Side-chain changes in a minibinder against TsaE

The target was TsaE from Actinomycetes, a protein involved in making the tRNA modification threonylcarbamoyladenosine. The modelled site was a patch of helices and adjoining loops, with leucines interspersed among charged residues.

Target sequence: MKRRLETAADTQALGEEIGRTLRAGDVVILDGPLGAGKTTFTQGLARGLQVKGKITSPTFVIAREHRSLVGGPPLIHIDAYRLLDQEGDPFGALDSLDLDSEIDDAVLVAEWGGGLVERIADRHLHVTFDRETAVQEDPTSEARYITWEWVD

Starting 94-residue minibinder: SNPPPTKKERRVIRMAALPDSIVERVKILPGGSEKGRRKGEKLEKLNEEYKEEIEELVEELKNAPAAERPKIVKEIRKVLKEFKKEAKKIVAAN

A model of the two together, with the target as the first chain:
């Protein structure tokens, strides 16, 4: 599925729409460059899942957990980029081995999966963020194209 | 006959394959320092030490009655934690 989103509020609204459909054990992989709207989308997901706490970029934190306000699944928010940083630790993906029984009851959102986070579920929701197409159409545009599909 | 694996059991089986995938990724990284090369070799050897045990446990899980599976899952998670602990020592070494 694909949608052109004019504003950050529209990106959040899409995230909220999708977040309402997610269930315990679901894995969402966000694919896009820095500033493409991944954290904004995750703020929407958190709203749709009705989880507690402020959603911020996990760039310096391997994982953050946000508990449900309504007895639903928590959101675990990670960025696998730190796990595979070629400057210091090509083995950062080893932290995927700590993703155990607790993630079976959570929705996992990775702002980058590194090809390893994608493998821990039977399927994952792959969400692609494209800001370049809209900028090429109109250099003053803040729109994004977002594509999402389940991948098994 | 045994029921098919649950979603949680399938996840453990998938996680059990991660050490091989991690070590293979290290082997295909473009050239690096002599220190990085030695760490990769040590990780490969570590993986060889754990691989047979992990594969045996996964096969045991797949063939086990449902009542026996939680104990096998716990053992797989324990072995993966030990692999991670040893691997992190190799990565952290000078």

Nothing was measured in a lab, so all structures and effects described here were computed predictions. Each round changed the best design so far, called the parent. The first parent could not be placed on the target with any confidence.

Round 1 made R25P in the binder's first helix and K84R in its third, with no known contacts for either old residue. The pair was predicted to be affinity-reducing and was dropped. The variant also lacked a reliable pose, so contacts could not explain this, although proline may have disturbed the helix.

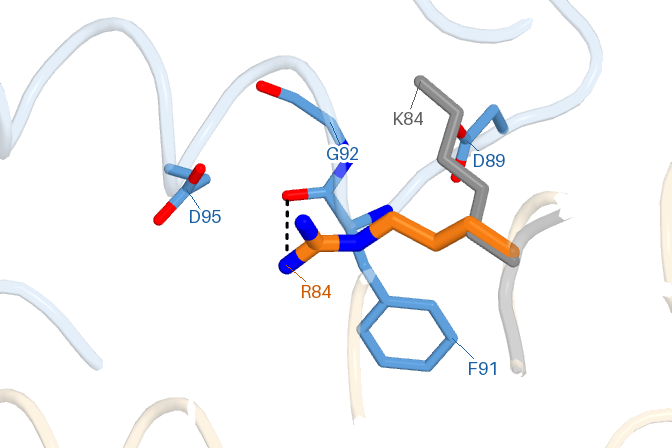
K84R near target Asp89, Phe91 and Asp95, with the old binder overlaid on the new pose, the old side chain gray, the new one orange and target residues blue. Only one of the repeated predictions is pictured each time, with dashes for its possible hydrogen bonds; a bond that most other predictions lack is treated as absent in the text.

Round 2 made P30L in the first helix of that same unplaced parent. Predicted affinity stood above the parent's, and the change was kept. The binder now had a defined pose, yet Leu30 made no consistent contact with the target. The benefit was probably indirect, since replacing proline restores a backbone NH and can steady a helix.

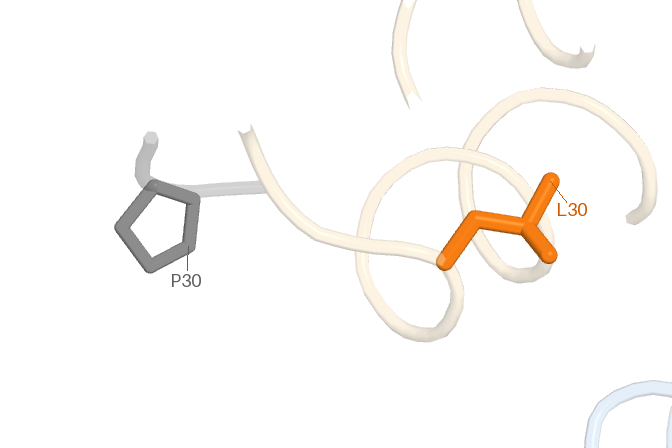
P30L, with no target residue near enough to draw.

Round 3 made K88R in the third helix, where the lysine lay against target Phe91 and Leu94 and formed a salt bridge with Asp95. Predicted affinity went down sharply, and no dependable pose remained. The charge was unchanged, so arginine's broader tip may have fitted poorly where lysine's slim chain had served both packing and ion pairing.

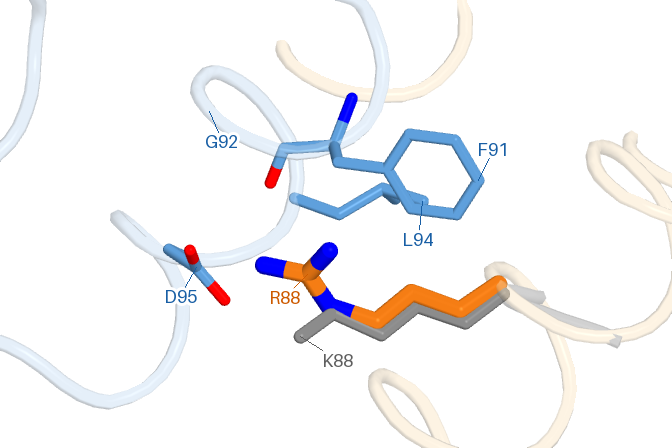
K88R overlaid on the parent's pose, beside target Phe91, Leu94 and Asp95.

Round 4 combined I22N and K84F. Ile22, in the binder's first helix, rested on target Leu94 and Leu97, while Lys84 touched target Leu94 and paired with Asp98. The prediction marked the pair as strongly affinity-reducing, and the binder's placement became uncertain. Putting a polar amide against leucines and removing a salt bridge could each have contributed.

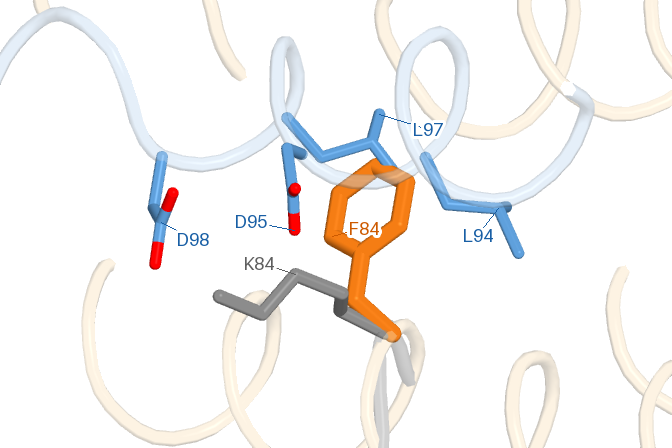
K84F overlaid on the parent's pose, near target Leu94, Leu97 and Asp98.

Round 5 made R25M and I28V in the first helix. Arg25 lay against target Leu84 and Asp85 and hydrogen-bonded to their backbone, whereas Ile28 only grazed target Gln86. Modelled affinity stood far below the parent's, with no credible pose. Methionine cannot donate arginine's hydrogen bonds, a plausible cost, but the two changes were not separated.

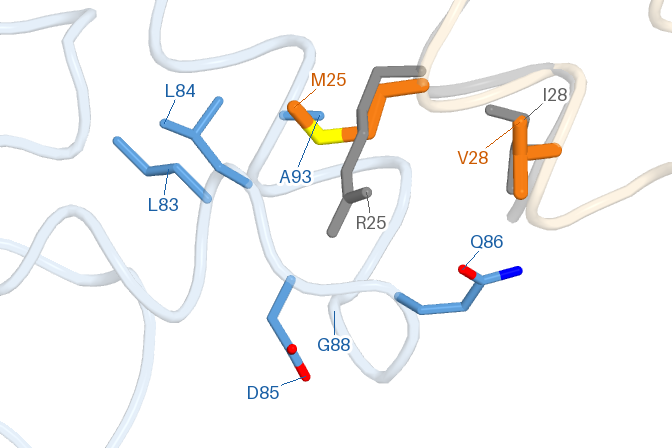
R25M and I28V overlaid on the parent's pose, near target Leu84, Asp85 and Gln86.

Round 6 made A87Y in the third helix, where the alanine sat against target Leu94. Predicted affinity fell steeply, and the variant could not be reliably placed. A space that suited a methyl group probably had no room for an aromatic ring.

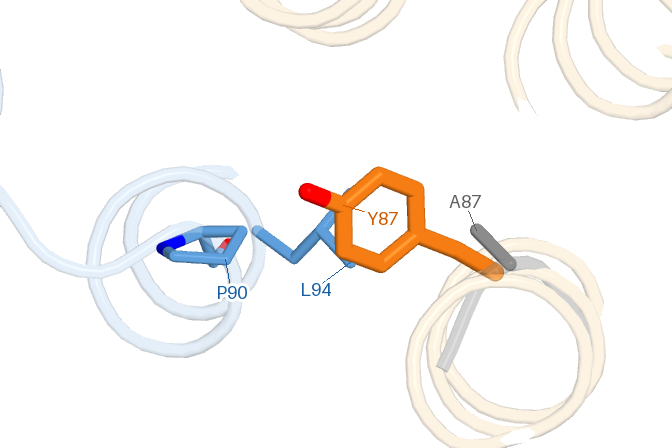
A87Y overlaid on the parent's pose, beside target Pro90 and Leu94.

Round 7 made P19L and S21E in the first helix. Pro19 contacted target Leu97, and Ser21 just reached target Arg119. The pair was computed to be strongly affinity-enhancing, and both changes joined P30L in the parent. Glu21 formed a salt bridge with target Arg119 and touched Leu116, while Leu19 only brushed target Leu97. Binder Arg25 also gained a hydrogen bond to the backbone of target Gly114, though some contacts earlier in the helix disappeared. The new charge pair and the removal of another helical proline could both have helped.

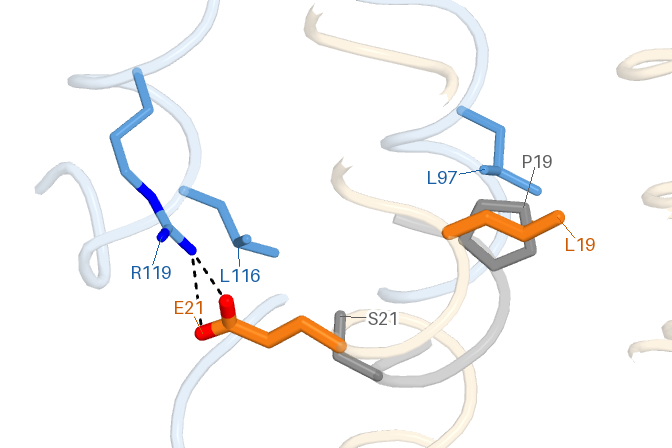
S21E and P19L with target Leu97, Leu116 and Arg119.

Round 8 paired V26Y in the first helix with A92M in the third. Val26 touched target Leu94, and Ala92 touched target Phe91. Expected affinity stood far below the parent's. Tyr26 spread across target Pro90, Phe91, Ala93 and Leu94 and added backbone hydrogen bonds, while Met92 stayed on target Phe91. However, binder Leu29 lost target Glu87 and Gly88, and binder Lys84 lost target Leu97. The added bulk may have made its new contacts at the expense of its neighbors' fit.

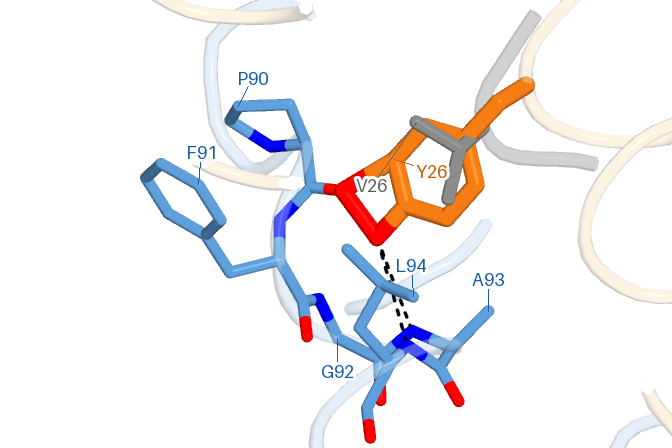
V26Y with the target stretch from Pro90 to Leu94.

Round 9 made K7A in the first helix and G40A in the second. Lys7 skimmed target Asp122, and Gly40 had no lasting target contact. Predicted affinity went up, and both changes were carried forward. Contacts at these positions stayed much the same, although binder Arg11 now reached target Ala121. Alanine favors helices, especially compared with glycine, so a steadier binder seemed a likelier explanation than direct contact.

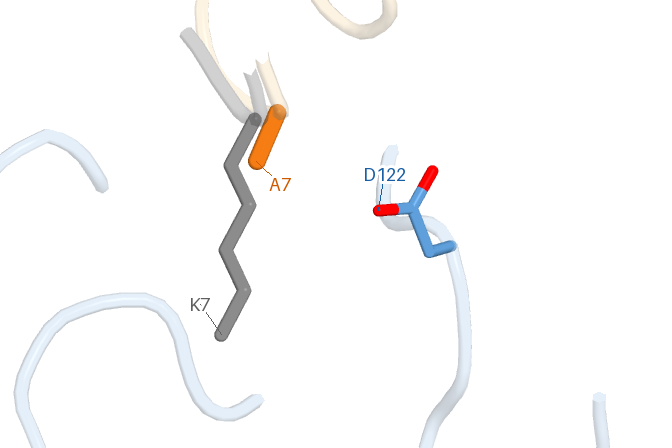
K7A beside target Asp122.

Round 10 reversed two charges with E21K and K84E. Glu21 paired with target Arg119, while Lys84 lay across target Leu94 and Leu97 and paired with Asp98. The predicted effect was strongly affinity-reducing. In a shifted pose, Lys21 touched target Leu116 but sat near the positive Arg119, and Glu84 kept target Leu94 but approached the negative Asp95. Trading salt bridges for repulsions probably caused the loss, though this round could not apportion it.

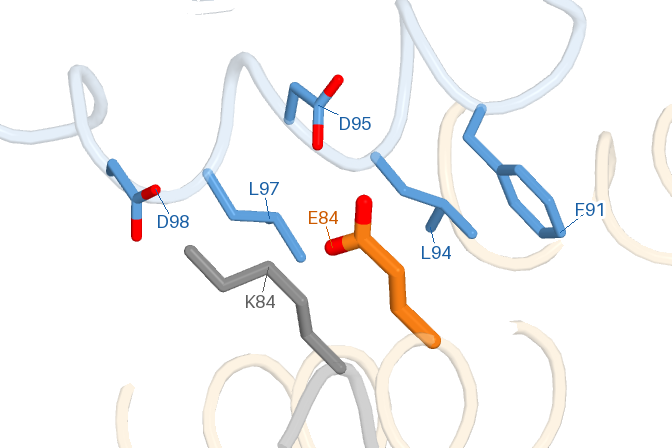
K84E with target Leu94, Asp95, Leu97 and Asp98.

Round 11 made R25L and K84Y. Binder Arg25 touched target Leu84 and bonded to the Gly114 backbone, close to the like-charged Arg119. Binder Lys84 had its leucine contacts and its bridge to target Asp98. Computed affinity stood below the parent's. Leu25 made only glancing contact with target Leu97 and Leu116. Tyr84 kept the leucine packing and bonded to the backbone of target Leu97, but could not form the salt bridge. The lost polar interactions apparently outweighed any relief from repulsion.

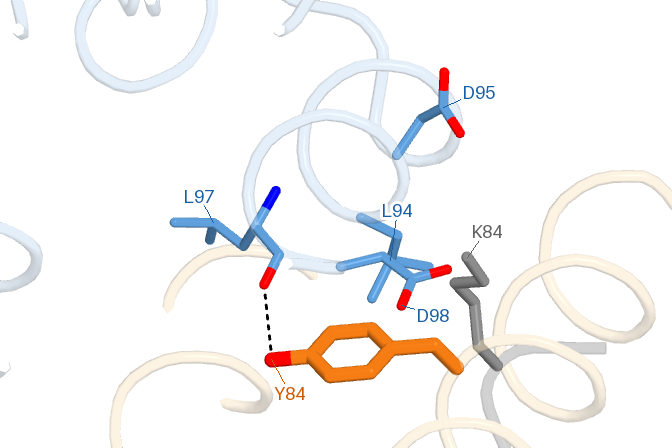
K84Y with target Leu94, Leu97 and Asp98.

Round 12 made R14K and R25Y in the first helix. Arg14 lay against target Ile120, bonded to its backbone and paired with Asp122, while Arg25 held target Leu84 and Gly114. Predicted affinity went down. Lys14 retained the salt bridge and moved its backbone bond to target Ala121. Tyr25 packed along the target and bonded to its backbone from Arg82 to Asp85. Binder Arg11 lost target Ala121, but the contacts offered no clear explanation overall.

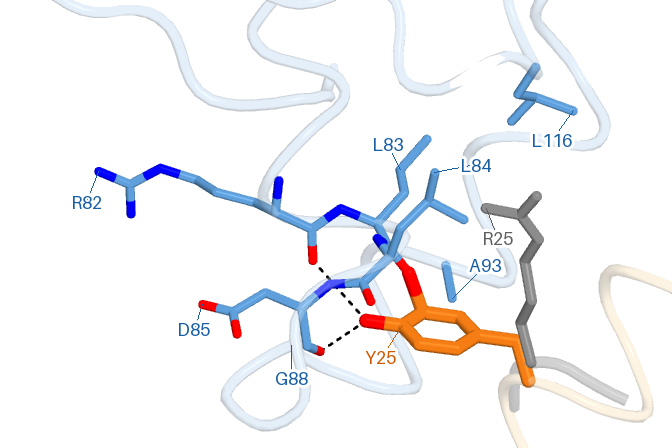
R25Y with target Arg82, Leu83, Leu84, Asp85 and Ala93.

Round 13 made R11Y in the first helix. The arginine touched target Ile103, Ile120 and Ala121, bonded to the Asp100 backbone and formed a salt bridge with Asp104. The change was modelled as strongly affinity-reducing, and it left no trustworthy pose. A rigid, neutral ring probably could not match arginine's combination of reach, hydrogen bonding and charge.

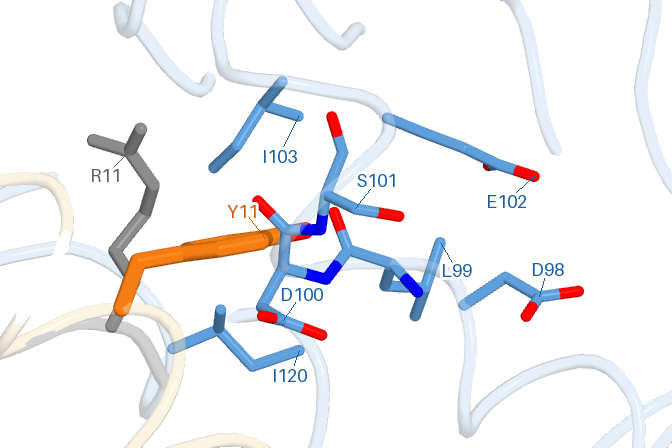
R11Y overlaid on the parent's pose, near target Asp100, Ile103 and Ile120.

Round 14 made K84E alone, replacing the lysine that met target Leu94, Leu97 and Asp98. Predicted affinity stood far below the parent's. As in round 10, the pose shifted, Glu84 sat near target Asp95, and binder Met15 moved from target Asp100 toward Ala93 and Leu94. This reversal was therefore sufficient for a large loss, probably because it put a carboxylate against an acidic surface.

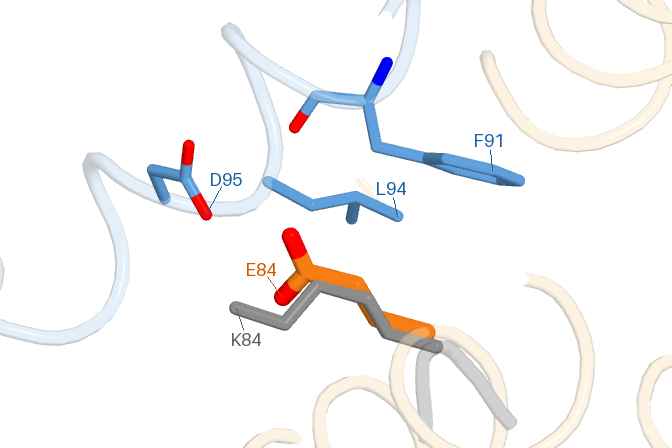
K84E near target Phe91, Leu94 and Asp95, with the old binder overlaid on the new pose.

Round 15 made K8Y and R25H in the first helix. Lys8 formed a salt bridge with target Asp104, and Arg25 contacted target Leu84 and Gly114. Expected affinity went down. Tyr8 still touched target Asp104 without pairing charges, and binder Arg77 lost its own bridge to that aspartate. His25 rested on target Leu84 and bonded to its backbone. Weaker charge pairing may have been responsible, though the histidine's share was unknown.

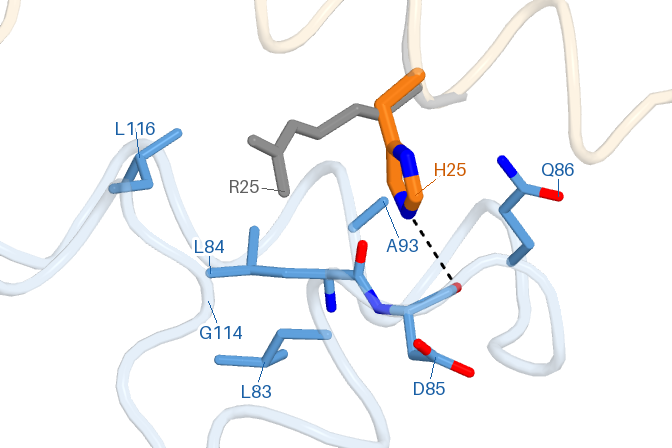
R25H with target Leu84, Gly114 and Leu116.

The best design was the parent from round 9, carrying K7A, P19L, S21E, P30L and G40A. It had a confidently modelled interface and a predicted affinity far above that of the start.

Its sequence: SNPPPTAKERRVIRMAALLDEIVERVKILLGGSEKGRRKAEKLEKLNEEYKEEIEELVEELKNAPAAERPKIVKEIRKVLKEFKKEAKKIVAAN

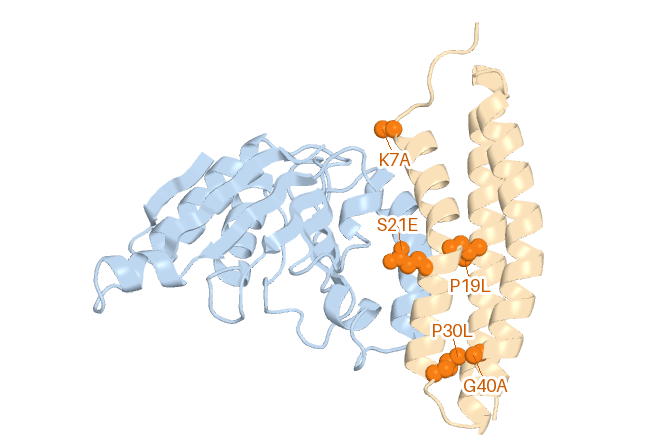
The final complex, with the target pale blue, the binder pale orange and side chains that differ from the start as orange spheres.

Overall, the predictions favored a binder whose first and third helices covered the target's hydrophobic patch with closely fitting nonpolar side chains. Binder Met15, Leu18, Ile22 and Val26 together covered target Leu94, Leu97, Leu116 and Ile120, while binder Phe83, Ala87, Val91 and Ala92 followed the target from Leu97 back to Pro90.

Around that core they favored matched charges: binder Lys8, Arg11 and Arg77 for target Asp104, Arg10 and Arg14 for target Asp122, Lys84 for target Asp98, Lys88 for target Asp95, and Glu21 for target Arg119. Single changes gave the clearest support for keeping binder Arg11, Lys84, Ala87 and Lys88. Every variant lacking binder Arg25 also fared worse, though each carried a second change.

The predictions also favored helix-friendly residues over the binder's prolines at 19 and 30 and glycine at 40, with only P30L tested alone. They argued against an acid at binder position 84, tyrosine at 11 or 87, added bulk at 26 and 92 together, and even the conservative swap to arginine at 88.